The starting design is a 63-residue minibinder that lays two helices against a winged helix-turn-helix domain-containing protein from Serratia marcescens.

Target sequence: MKYIIDLCVIYDANACRLQLIDNDESSIRISNPASRLLIEMLTHPNIPLKREVLIKKVWEEYGFSGSSISLNVAVSEIRKAFKLLGRETSPIKTLAKVGFCFTAMIDIYPSPQATVNETPLIPPQCRFRLSRRLPNHITRRRRNR

Starting binder: NPPPELTEKEVRELLKSELKEIKKLLKELKERVKKSGKNDEKAQEIIEIYQRKIERYEEYLKQ

Predicted structure:
Amino acid sequence: MKYIIDLCVIYDANACRLQLIDNDESSIRISNPASRLLIEMLTHPNIPLKREVLIKKVWEEYGFSGSSISLNVAVSEIRKAFKLLGRETSPIKTLAKVGFCFTAMIDIYPSPQATVNETPLIPPQCRFRLSRRLPNHITRRRRNR
Amino acid sequence: NPPPELTEKEVRELLKSELKEIKKLLKELKERVKKSGKNDEKAQEIIEIYQRKIERYEEYLKQ
């Protein structure tokens, strides 16, 4: 699975690598915890993500111990990666006493073949503001035929 | 109360805002690709994906 971030950066989730769309000669590998954190943020963009939720999803659900320190280190790693790609301003915003928000336009790549089935007309940011209806809907319908 | 669904007016406003951002970012990407002087097949493929997304949004907004 690959994600396009603000039409500038590609994140290859299988390789744990960030790169520029227009320059694939340099890519930046991030650690497995940072990768899991980034994926969680990319799948829930433009909404607040609480620290305790991120610690649970990124560490505890994978059988690891997590802490606020672990989370801060992973966030710092992701921010450093974006900075090394030439993006002085990271899409990860800190929300004091709450957690983080990944503020960016996100899309999935390759999109045309993967979305032949149905592409929502509503922008991804709009869908996520509808309070996470997506996870429960997709995997249970196989009735036609 | 269940979460409110977006009205047609709200959907149209969000699409217009997203289109503006997509067009801005796509213009910037095209400029970076031109400046690099490299014909990156990945970058061209992504440009085509977003051009199609623009077309789909514009078609919806014409209705």

On the binder's first helix, I22, L25, L26 and L29 cover a hydrophobic patch formed by target L7, I21 and M105, while R32 pairs with target D22. The second helix runs along target I4, I10, D107 and Y109. All structures here are computed, and every statement about binding is inferred from them rather than measured.

Each candidate makes replacements in the template, the best binder so far.

## Candidate 1: P3L + I22M

Binder P3, in the opening loop, has no lasting target contact, and I22 rests on target M105. Predicted affinity rises, making this the template. M22 stays on M105, L3 grazes target R127, and the binder shifts, separating I46 from target I10 and Y50 from target I4. Flexible methionine may fit the patch better, but either replacement could be responsible.

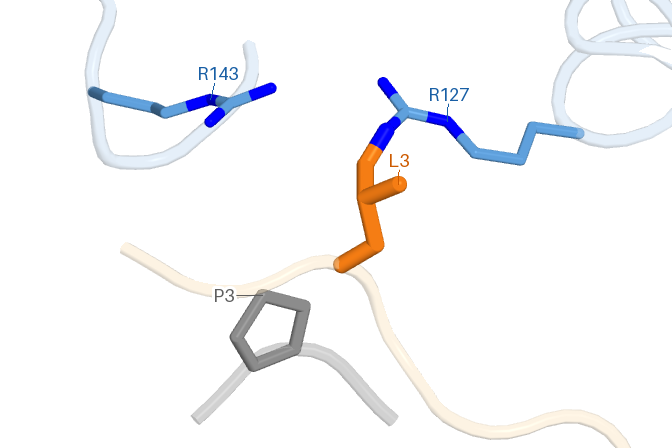
P3L near target R127 and R143, with the old binder overlaid on the new pose, the old side chain gray, the new orange and the target blue. Here and below, any dashes link polar atoms that lie close in one sampled model; the text follows the consensus of the predictions, so the two can differ.

## Candidate 2: L14Y

On the first helix, L14 only brushes target R129. Predicted binding is unchanged with tyrosine, so leucine stays. The binder moves and the larger ring meets target I122, P123 and C126, showing that added contact need not bring a gain.

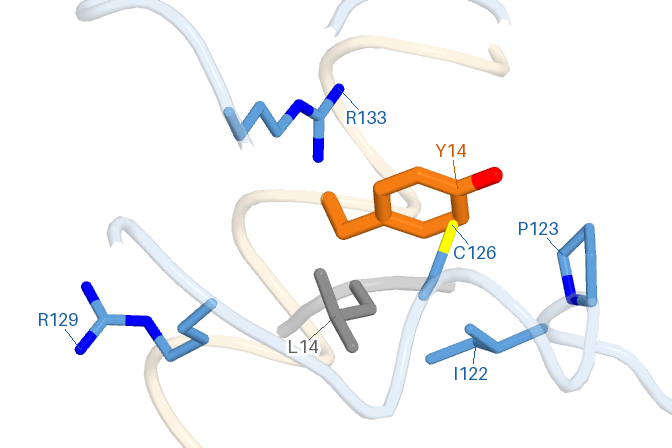
L14Y with target I122, P123, C126 and R129.

## Candidate 3: S17A

Binder S17 has no regular partner on the target. Predicted affinity holds level. The pose adjusts, but alanine finds no partner either, suggesting that the serine hydroxyl contributes little.

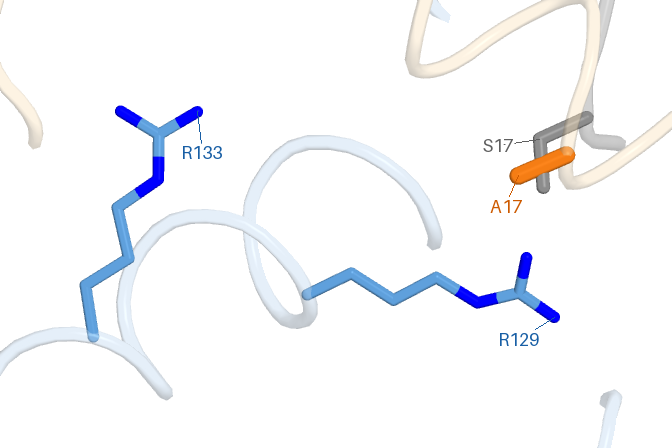
S17A beside target R129 and R133.

## Candidate 4: N1D + L3W

In the binder's opening loop, N1 is free of the target and L3 skims target R127. The pair leaves predicted binding about where it was. D1 remains free, while tryptophan lies against target C126, R127 and L130, contacts that apparently add little.

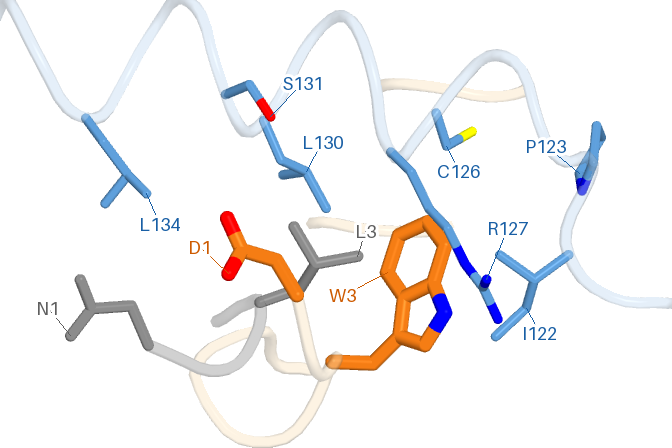
N1D + L3W near target C126, R127 and L130, with the old binder overlaid on the new pose.

## Candidate 5: E45R + K53Y

On the second helix, E45 touches and hydrogen-bonds to target Y109, and K53 forms a salt bridge with target D107. Predicted affinity falls sharply, and the binder can no longer be placed reliably. Tyrosine cannot supply lysine's positive charge, and arginine reverses the charge beside Y109, so either could be to blame.

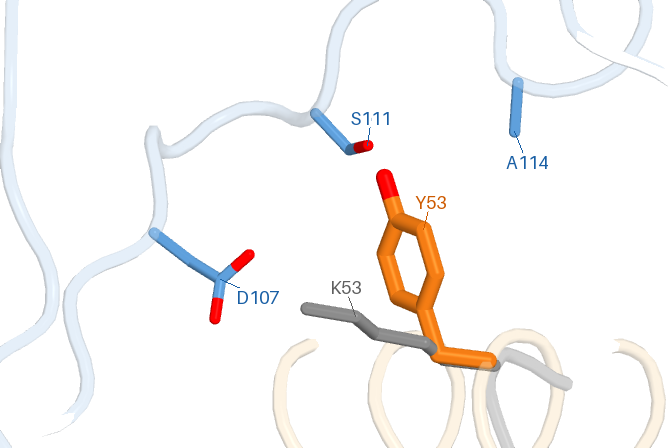
K53Y, superimposed on the earlier pose, with target D107, S111 and A114.

## Candidate 6: N1D

Binder N1, which has no steady contact, is now replaced alone. Predicted binding is unchanged. The pose shifts, but aspartate still engages nothing, probably leaving its charge with little to do.

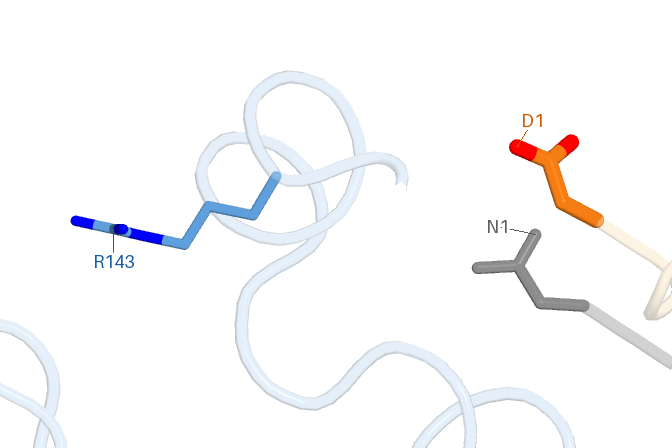
N1D with target R143.

## Candidate 7: E18R + K53N

Binder E18 has no settled contact, whereas K53 pairs with target D107. Predicted binding is greatly reduced, and no trustworthy pose emerges. Both candidates that remove the charge at position 53 have now fared badly, which implicates the salt bridge, though neither isolates it.

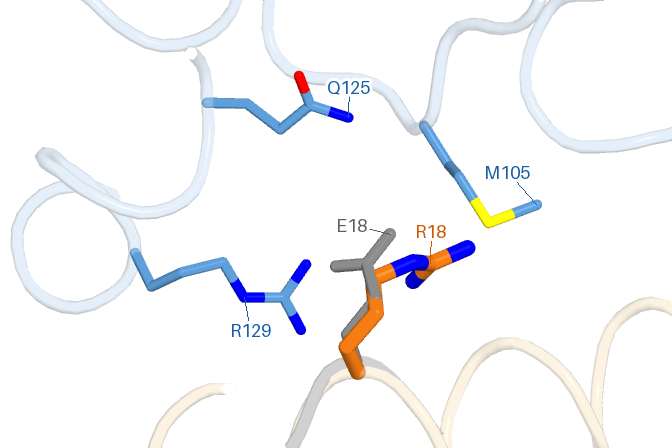
E18R, superimposed on the earlier pose, with target M105, Q125 and R129.

## Candidate 8: E18Q + L29K

The unengaged E18 changes together with L29, which sits against target I21. Predicted affinity drops steeply, leaving the binder's position uncertain. Putting a charged lysine against a hydrophobic side chain is the likelier cause, although E18Q may contribute.

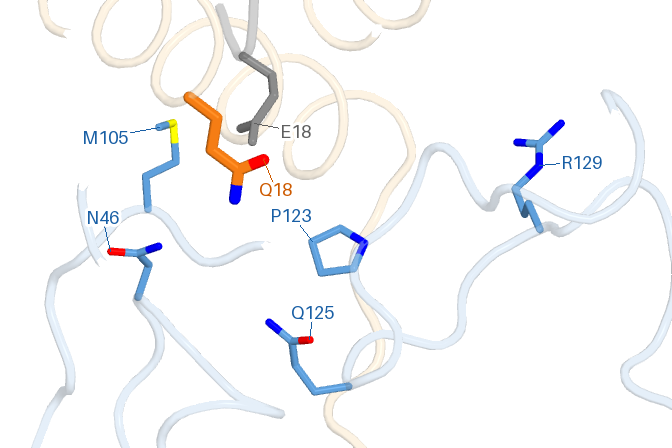
E18Q with target M105, P123, Q125 and R129.

## Candidate 9: Y60F

Near the end of the second helix, Y60 makes no consistent contact. Removing its hydroxyl has little effect on predicted affinity. In a shifted pose, F60 meets target L121 and binder L6 reaches target C126, again adding contacts near the target's C-terminal end without evident benefit.

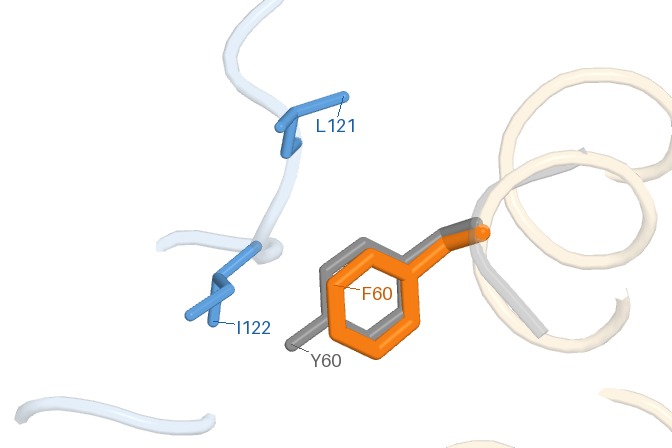
Y60F near target L121 and I122, with the old binder overlaid on the new pose.

## Candidate 10: E18P

Binder E18, still without a target partner, becomes proline. Predicted binding stays about the same. P18 is also unengaged, and as the pose moves, binder Y50 leaves target M105. Proline usually strains a helix, so this tolerance suggests that K53N and L29K drove the losses in candidates 7 and 8.

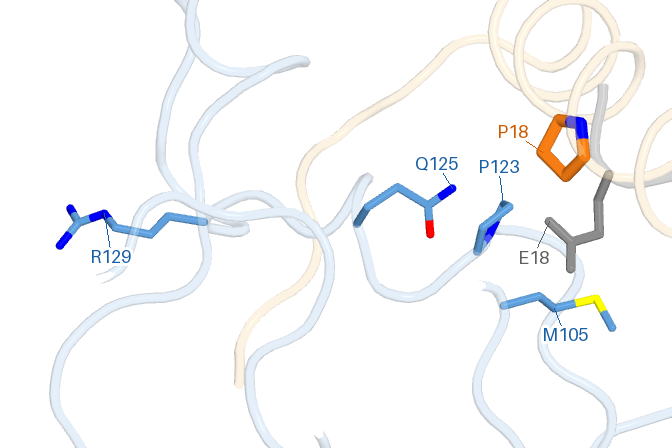
E18P with target M105, P123, Q125 and R129.

## Candidate 11: L29I

Binder L29, resting on target I21, is exchanged for its isomer. Predicted affinity falls a long way, with no dependable pose to inspect. Isoleucine is similarly hydrophobic but branches closer to the backbone, so shape appears to matter here.

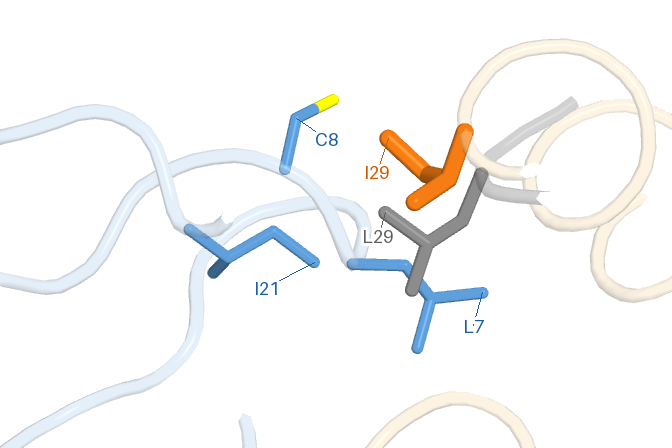
L29I with target L7, C8 and I21.

## Candidate 12: S17Q + L26Q

Binder S17 is unengaged, while L26 presses against target L7. The result is a large reduction in predicted binding. Q17 remains free, Q26 hardly reaches L7, and a shift brings binder Y57 onto target P123. Since position 17 tolerated alanine, lost hydrophobic packing at 26 is the more plausible cause.

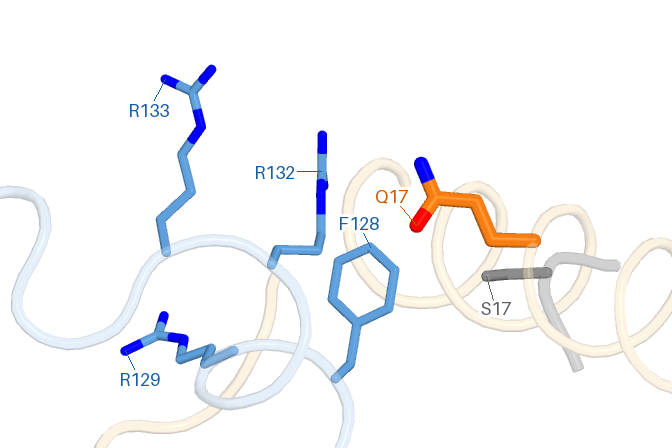
S17Q with target F128, R129, R132 and R133.

## Candidate 13: E45D + I49M

Binder E45 hydrogen-bonds to target Y109, and in this template I49 only grazes target Y109 and S111. Predicted binding is improved, and both replacements join the template. In the adjusted pose, the shorter D45 keeps the hydrogen bond and packing, while M49 settles against target I4, D107 and S111. Methionine's reach may fill space that isoleucine left open, though neither replacement is tested alone.

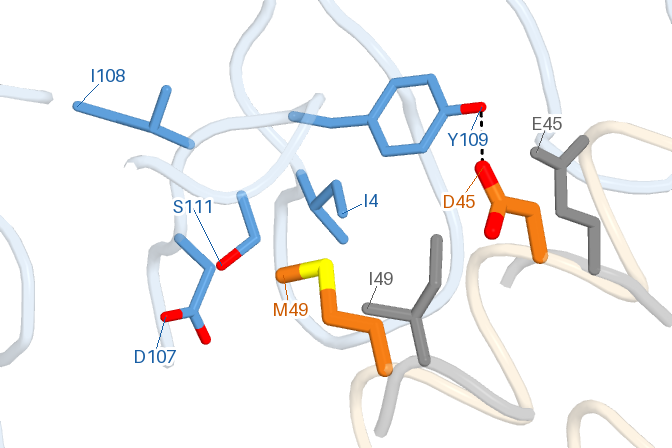
E45D + I49M with target I4, D107, Y109 and S111.

## Candidate 14: K42L

Early in the second helix, K42 lies against target I10 and Y109. With leucine, predicted affinity rises, and this becomes the template. The pose shifts, but L42 keeps the same partners. Lysine was probably contributing through its hydrocarbon stem, and leucine offers similar packing without a charge to accommodate.

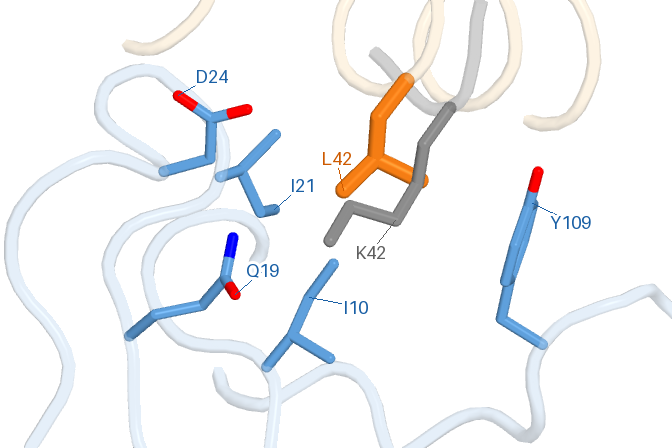
K42L with target I10, Q19, I21 and Y109.

## Candidate 15: L25V + L29I

Binder L25 covers target D6, L7 and M105, and L29 touches target I21. Predicted binding is reduced, so both leucines stay. V25 retains only L7, while I29 meets target L7, C8 and I21. The binder shifts and gains contacts through L15, M22 and V33, but L26 leaves target L7 and R32 loses its hydrogen bond to that residue's backbone.

Side chains branched near the backbone seem to seat this helix less well. The loss is milder than for L29I alone, but the templates differ, so L25V cannot be credited with a rescue.

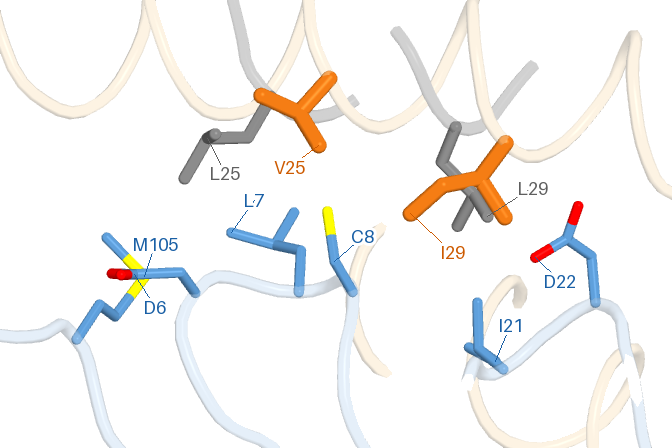
L25V + L29I with target D6, L7, C8, I21 and M105.

## Candidate 16: P4D + K53R

Binder P4 has no stable contact, and K53 makes the salt bridge to target D107. Predicted affinity falls. D4 is unengaged and arginine preserves the bridge, but binder M49 loses target I4. The bulkier arginine may disturb neighbouring packing, although an effect of P4D cannot be excluded.

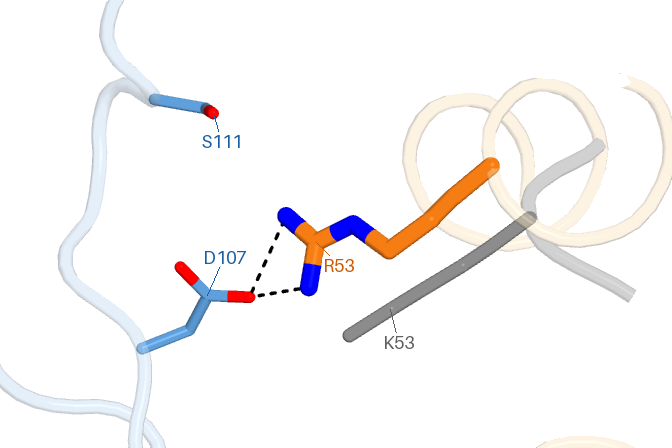
K53R with target D107 and S111.

## Candidate 17: L6Y + L15V

In this template, L6 leans on target I122 and L15 has no persistent partner. There is no real change in predicted binding. Y6 contacts target C126 instead and V15 stays free, which looks like an even trade.

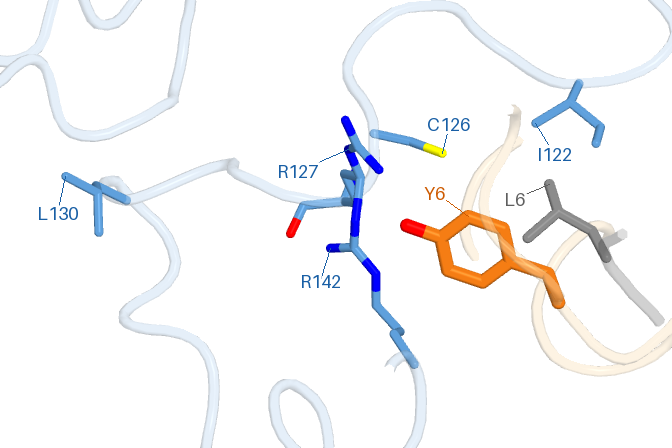
L6Y with target I122, C126, R127 and L130.

## Candidate 18: T7S + E13I

Neither T7 in the binder's loop nor E13 in its first helix steadily touches the target. Predicted affinity is essentially the same. The new side chains are equally unengaged, which probably explains the tolerance.

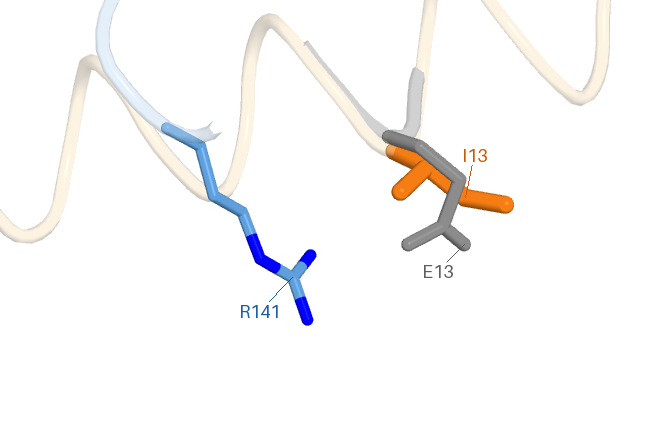
E13I near target R141, with the old binder overlaid on the new pose.

## Candidate 19: E21M

Binder E21 rests on target M105, close to the like charge of target D6. Predicted binding is unchanged, and glutamate stays. Methionine removes the possible repulsion but only brushes M105, so the effects may cancel, or both may be small.

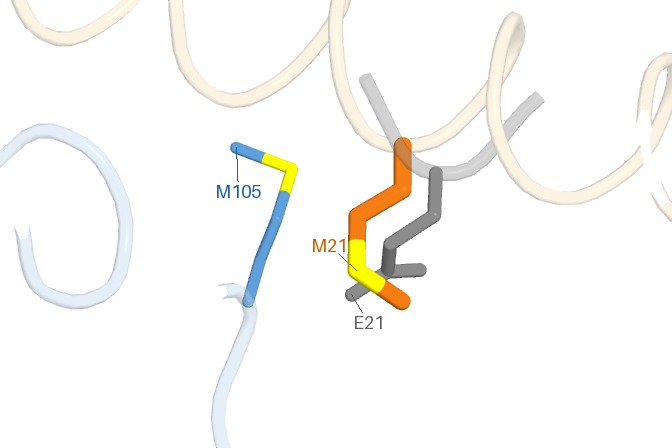
E21M with target M105.

## The resulting design

The best design is candidate 14, which carries P3L + I22M + K42L + E45D + I49M. Its predicted binding is greatly improved over the start, and its interface is modelled with confidence.

Final binder: NPLPELTEKEVRELLKSELKEMKKLLKELKERVKKSGKNDELAQDIIEMYQRKIERYEEYLKQ

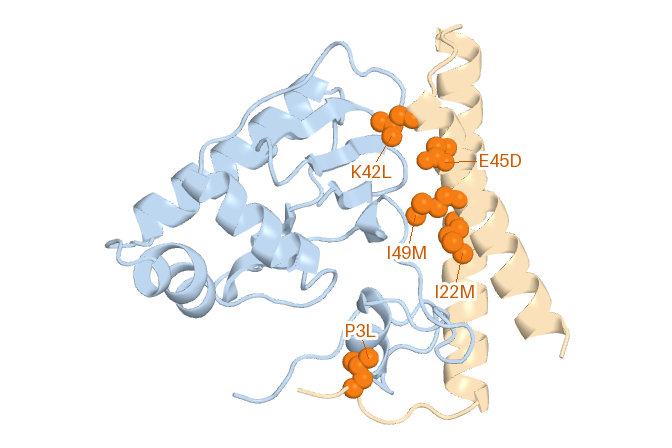
The whole final complex, with the target pale blue, the binder pale orange and side chains that differ from the start as orange spheres.

## What this target wants

The predictions favor a hydrophobic first-helix face over target L7, I21 and M105, with methionine at binder position 22 and leucines at 25, 26 and 29. The evidence is clearest at 29, where even isoleucine is costly. Alongside, binder R32, never varied, bonds to target D22 and the backbone of L7.

On the second helix, they favor nonpolar packing against target I4, I10 and Y109 from binder L42, I46 and M49, with K42L the only gain traced to a single replacement. Polar contacts border this patch: binder D45 hydrogen-bonds to target Y109, while Y50 and K53 engage target D107. Lysine is the safest choice at 53, since every candidate replacing it loses predicted affinity, though always with another replacement present.

The predictions argue against charged, polar or beta-branched replacements in the binder's central leucine row, and against removing the positive charge facing target D107. Added aromatic contacts with the target's stretch from L121 to L130 bring no clear predicted gain.